# Reading the interface between a minibinder and a TetR/AcrR regulator

The binder covers a surface made of two target helices and an adjoining loop. Aliphatic and aromatic side chains fill the middle of this patch, while charged residues and exposed backbone line its edges. The target is a TetR/AcrR family transcriptional regulator from Actinomycetes, and the binder is an 81-residue helical minibinder that meets it with helices 2 and 3.

Target sequence: MVSAARSSATVTAGQPTQGRRIRGLDADQRRLQRRDHLLDAATALFAERGYHNTAIEQICQNAFVGTKAFYELFENKEALYIALLAQVSEQIEARVVAELAVAPDDEADAVTSVISAFAHALVDDPRVARVTFGEAAGISPAVERQRRKNRRWAAAFLQQLWRQYDADSTTTDYRALAIATIGGMFELVADWLQPDGNSSTVEGLVDDLTTFAATVRRGIADADTR

Starting binder: SVEPVTDEEVREIISEANELIRETESEENRIQLRRYKRAFLFFQKFLQSTPEDGVDSREEAERMHRLLYDLLRDLIRRLRQ

All structures and binding outcomes here are computed by a model, not measured. Each mutant is made from, and compared with, the best design so far, called the reference.

## Helix 1 and the acidic edges of the site

The first mutant carries E16Q, in binder helix 1, where Glu16 makes no steady contact with the target. For E16Q, the model expects binding to hold. Gln16 finds no partner either, so the lost charge is probably too remote to matter. The starting design remains the reference.

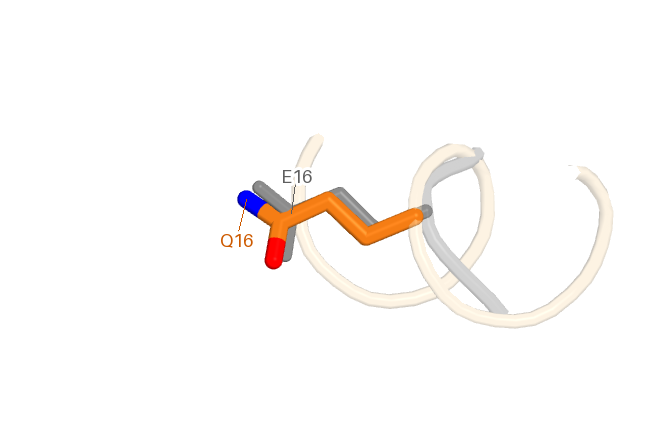
E16Q, with the old side chain gray and the new one orange; target residues, blue in close-ups, are too distant to be drawn here. Only one of the repeated predictions is pictured each time, with dashes for its possible hydrogen bonds; the text follows the consensus of the predictions, so the two can differ.

R63N changes a helix 3 arginine that lies against target Glu90 and forms a salt bridge with it. With R63N present, the binder's predicted hold on the target stays about the same. Asn63 hydrogen-bonds to Glu90, and binder Met64 picks up a contact with target Ala94. These may make up for the salt bridge, but the change is not carried forward.

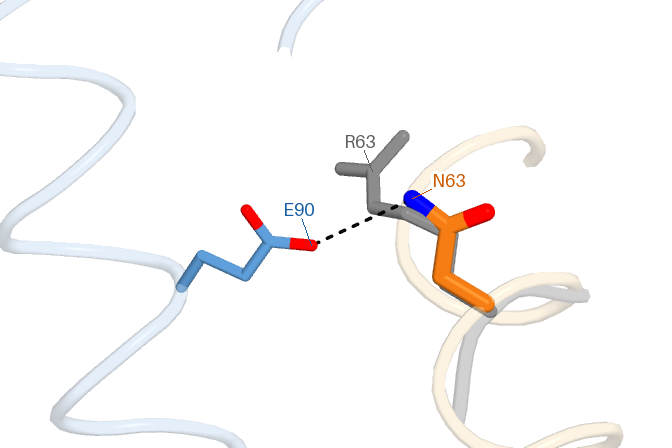
R63N beside target Glu90.

R38A shortens a side chain in helix 2. Binder Arg38 hydrogen-bonds to the target backbone at Leu100 and Ala103, forms a salt bridge with Asp105 and rests against Gln164. R38A is expected to weaken the complex. The model cannot place this mutant with confidence, so there are no new contacts to read. A methyl group offers neither charge nor hydrogen bonds, which likely explains the loss, and Arg38 stays.

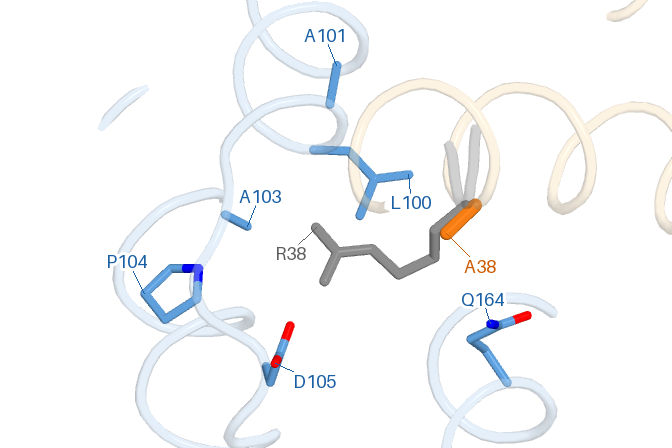
R38A with target Leu100, Ala103, Asp105 and Gln164.

R38S puts a small polar residue in place of the same arginine, which reaches the target backbone and Asp105. For R38S, the model expects binding to fall sharply. Again no reliable bound arrangement emerges. Serine can form hydrogen bonds, but it is uncharged and probably too short to span these partners. Why it fares worse than alanine is unclear, and the reference is unchanged.

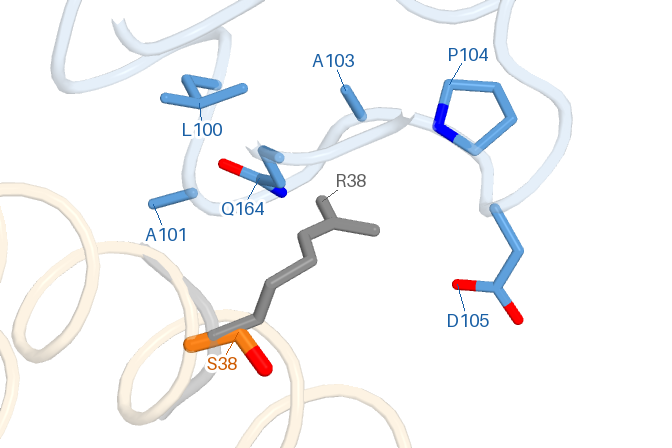
R38S with target Leu100, Ala103, Asp105 and Gln164.

## Helix 2 and its surroundings

Y36H exchanges one ring for another in helix 2, where binder Tyr36 leans on target Ala101 and Val102. Provided Y36H is present, the binder's hold is predicted to tighten greatly. His36 still touches Ala101 and now hydrogen-bonds to its backbone, while binder Leu71 gains contact with target Ala98. Ala101 lies near the end of a target helix, where backbone carbonyls often lack partners, so a compact ring with a hydrogen-bond donor plausibly suits the spot. This mutant becomes the reference.

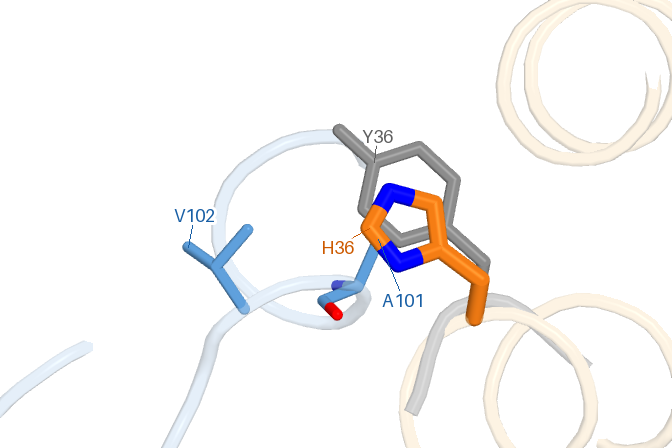
Y36H next to target Ala101 and Val102.

H65F alters a helix 3 histidine that has no lasting contact with the target. The change is expected to leave the complex about as stable as before. Phe65 also stays off the target. Elsewhere, binder Phe46 gains contact with target Trp153 and Phe157, and binder Glu60 shifts its packing from Trp153 to target Glu93. These rearrangements apparently bring no net benefit, and His65 is retained.

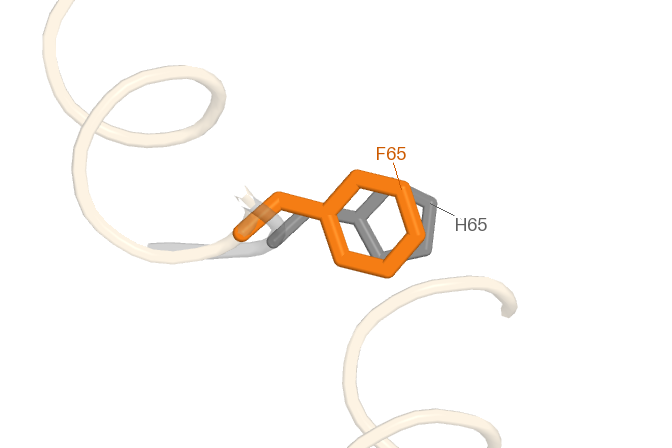
H65F, with no target residue near enough to be drawn.

K45T replaces a helix 2 lysine that only grazes target Gln160. For K45T, the model expects binding to fall steeply. Thr45 grazes the same residue, so the contacts do not explain the result. One possibility is that threonine, which branches close to the backbone and is less suited to helices, disturbs a helix that presents many interface residues. The reference keeps Lys45.

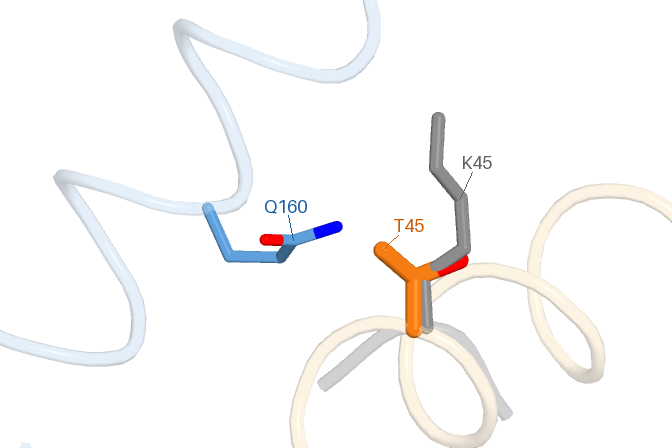
K45T near target Gln160.

F42E changes the middle of helix 2, where binder Phe42 nestles among target Leu100, Phe157, Gln160, Leu161 and Gln164, bridging both target helices. With F42E present, the predicted hold loosens drastically. The model finds no trustworthy placement for the mutant. The likely cost is twofold: the ring's packing is lost, and a carboxylate would have to shed water to enter a largely nonpolar pocket. The change is dropped.

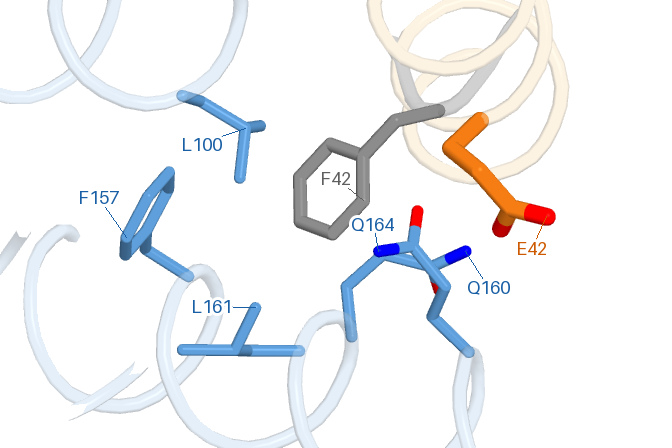
F42E, laid onto the reference's pose, among target Leu100, Phe157, Gln160, Leu161 and Gln164.

R35E reverses a charge earlier in helix 2. Binder Arg35 lies along target Ala103 and Pro104, hydrogen-bonds to the Ala103 backbone and pairs with Asp105. R35E is expected to weaken the complex severely. The mutant's position on the target is uncertain, but the chemistry suggests a reason: a glutamate side chain cannot donate that hydrogen bond and would repel Asp105. Arg35 remains.

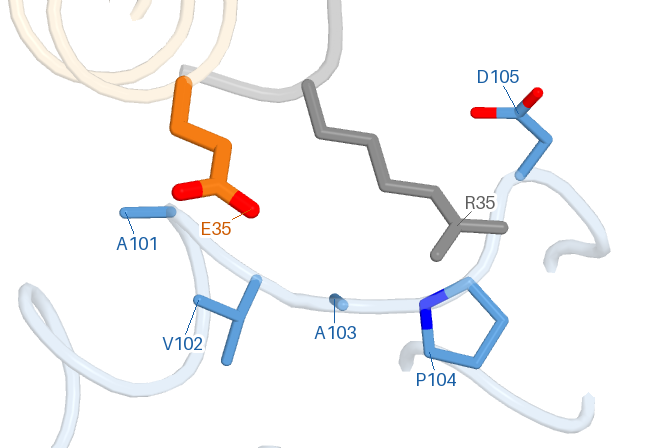
R35E beside the target stretch from Ala101 to Asp105.

## The binder loop and the start of helix 3

G54D adds a side chain in the loop between binder helices 2 and 3, where Gly54 has no steady target contact. For G54D, the model expects binding to rise. Asp54 has no steady partner in this mutant either, and the only added contact is between binder Phe46 and target Phe157. The contacts therefore explain little. Aspartate may restrain a flexible loop, or be drawn toward the target's basic residues from a distance. G54D joins Y36H in the reference.

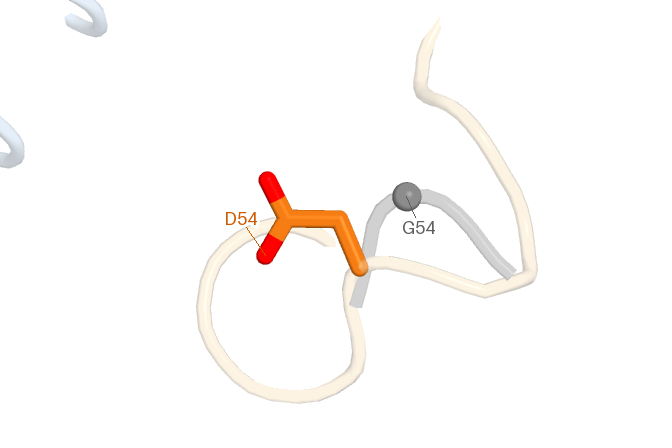
G54D, with no target residue close enough to be shown.

E60T changes a helix 3 glutamate that rests on target Trp153 and sits near the like charge of target Glu93. Provided E60T is present, the binder's hold is predicted to loosen. Thr60 still touches Trp153, and binder Arg63 gains a salt bridge with Glu93, but binder Phe43 loses its contact with Trp153. Altered packing, or threonine's poorer fit in a helix, may outweigh the relief of charge repulsion. Glu60 is kept.

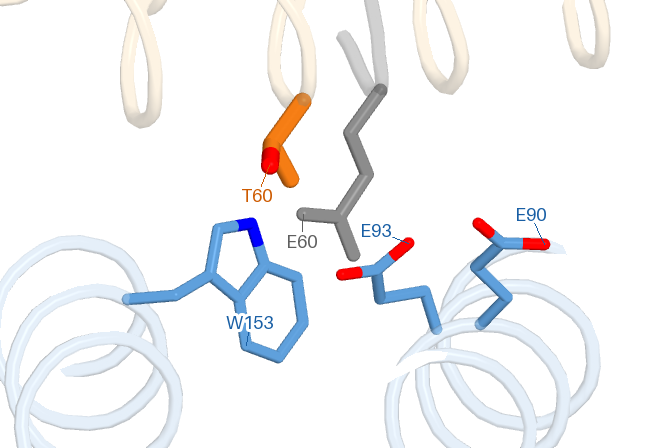
E60T with target Glu90, Glu93 and Trp153.

S57L sits near the start of helix 3, where Ser57 makes no consistent contact with the target. S57L is expected to strengthen the complex. Leu57 reaches target Trp153 and Ala156, and binder Asp54 now forms a salt bridge with target Arg152. Leucine probably covers nonpolar surface that serine cannot reach, and may settle the neighboring loop against the target as it does so. The reference is now Y36H/G54D/S57L.

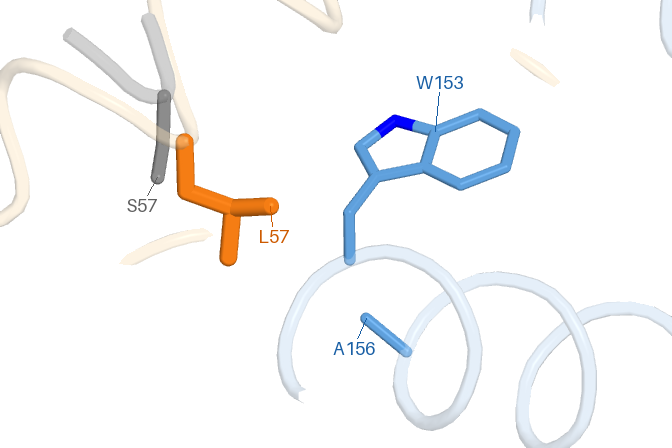
S57L with target Trp153 and Ala156.

## The central patch and its rim

F42Y adds a hydroxyl to the binder ring that sits among target Leu100, Phe157, Gln160, Leu161 and Gln164. For F42Y, the model expects binding to fall. Tyr42 keeps those neighbors and even adds hydrogen bonds to the backbone of Phe157 and Leu161, so lost contacts are not the explanation. Burying a hydroxyl may cost more than those bonds return. Together with F42E, this suggests a pocket that prefers a wholly nonpolar side chain, and Phe42 stays.

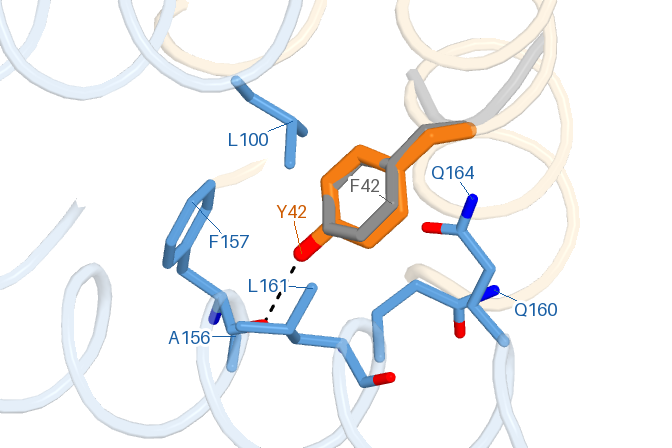
F42Y among target Leu100, Phe157, Gln160, Leu161 and Gln164.

R63Y puts an aromatic ring in place of the helix 3 arginine that pairs with target Glu90. With R63Y present, the modelled hold on the target loosens. Tyr63 makes no stable target contact. Since asparagine keeps a hydrogen bond to Glu90 and is tolerated in the starting design, what seems to matter is some polar link to that glutamate, whether charged or neutral. The reference retains Arg63.

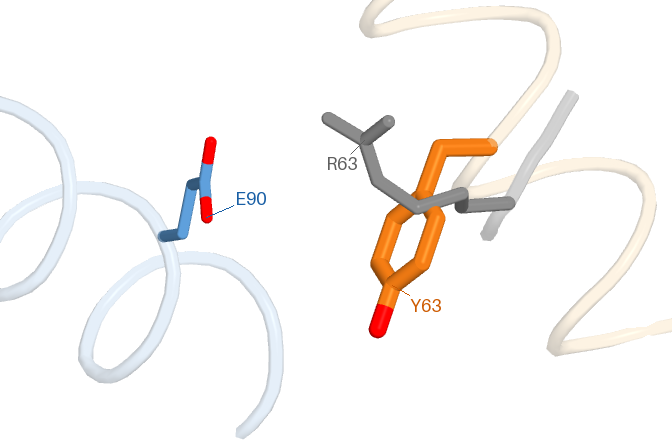
R63Y beside target Glu90.

R38L places a sizable nonpolar residue where binder Arg38 engages target Asp105, Gln164 and the backbone of Leu100 and Ala103. R38L is expected to weaken the complex greatly. As with alanine and serine, the model settles on no dependable pose. Bulk alone apparently cannot replace arginine's long reach, positive charge and hydrogen-bond donors, so the change is set aside.

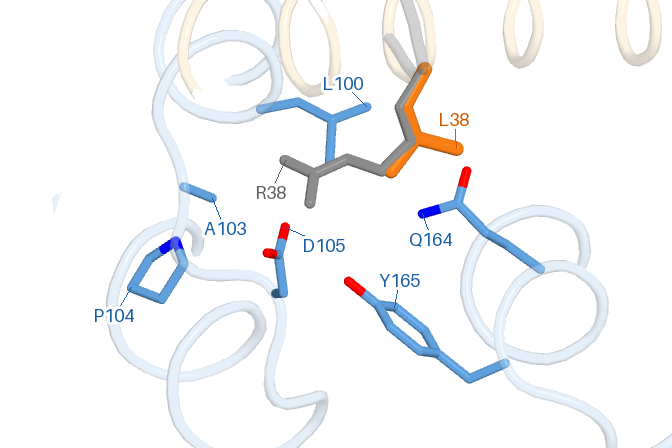
R38L, laid onto the reference's pose, with target Leu100, Ala103, Pro104, Asp105, Gln164 and Tyr165.

Q48R adds a positive charge late in helix 2, where Gln48 has no regular partner on the target. For Q48R, the model expects binding to stay about level. Arg48 does not engage the target either, and both side chains probably face solvent. The reference keeps Gln48.

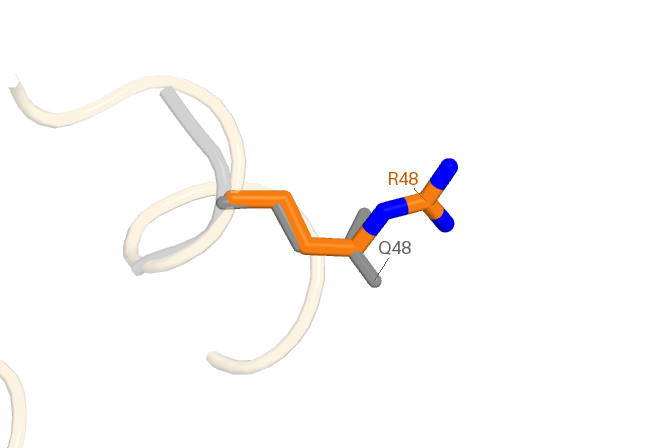
Q48R, with no target residue in drawing range.

L68A trims a helix 3 leucine that presses against target Val97. Provided L68A is present, the binder's hold is predicted to tighten. Ala68 only brushes Val97, but other binder residues gain contacts: Phe43 with target Leu100, Met64 with target Trp153, and Arg63 through a salt bridge with target Glu93. A reasonable inference is that leucine crowds this spot and that alanine lets its neighbors settle more closely. L68A is carried into the reference.

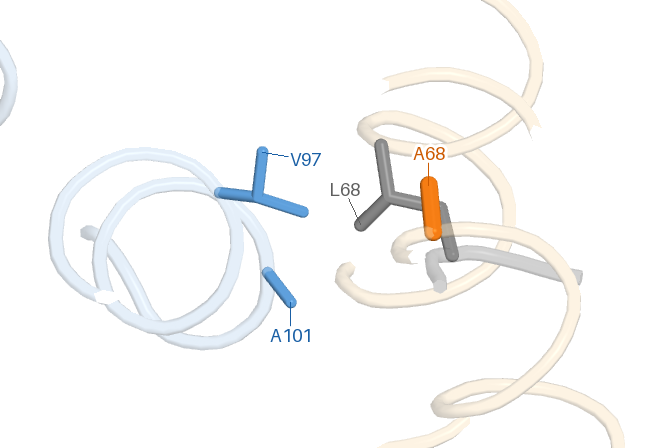
L68A with target Val97 and Ala101.

F46Y adds a hydroxyl to a helix 2 ring lying on target Ala156, Phe157 and Gln160. F46Y is expected to leave the strength of the complex essentially unchanged. Tyr46 touches the same residues. Its hydroxyl can probably stay in contact with water, which would explain why this position accepts tyrosine more readily than position 42. Phe46 remains in the reference.

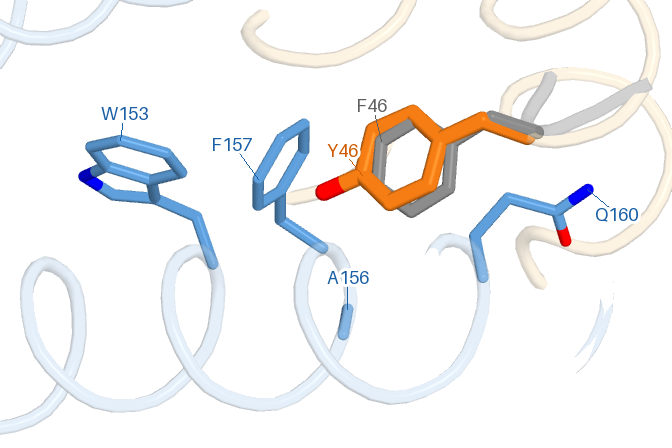
F46Y with target Trp153, Ala156, Phe157 and Gln160.

## The whole interface

The best design overall is Y36H/G54D/S57L/L68A. It is predicted to bind far better than the starting design, and its interface is modelled with confidence.

Final binder: SVEPVTDEEVREIISEANELIRETESEENRIQLRRHKRAFLFFQKFLQSTPEDDVDLREEAERMHRLAYDLLRDLIRRLRQ

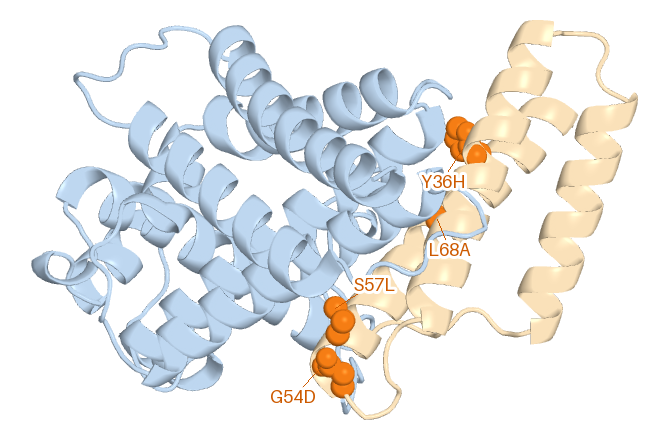
The final complex, with the target pale blue, the binder pale orange and the side chains that differ from the start as orange spheres.

At the target's loop, the predictions favor side chains that donate hydrogen bonds to exposed backbone. Binder Arg35 and Arg38 do this while pairing with target Asp105, and histidine at binder position 36 bonds to the backbone of target Ala101 just before the loop.

In the center, they favor nonpolar side chains sized to the space. Binder position 42 calls for phenylalanine between the target helices, supported by Phe43, Met64, Leu67 and Leu71, none of which is varied here. Position 46 accepts phenylalanine or tyrosine. Leucine at 57 extends the packing over target Trp153 and Ala156, whereas the smaller alanine is preferred at 68, opposite target Val97.

At the rim, the predictions favor aspartate at binder position 54, near target Arg152, and a polar partner for target Glu90 at position 63. They argue against an acidic residue at 35, a short or nonpolar residue at 38, a charge or hydroxyl at 42, tyrosine at 63, and threonine at the helical positions 45 and 60.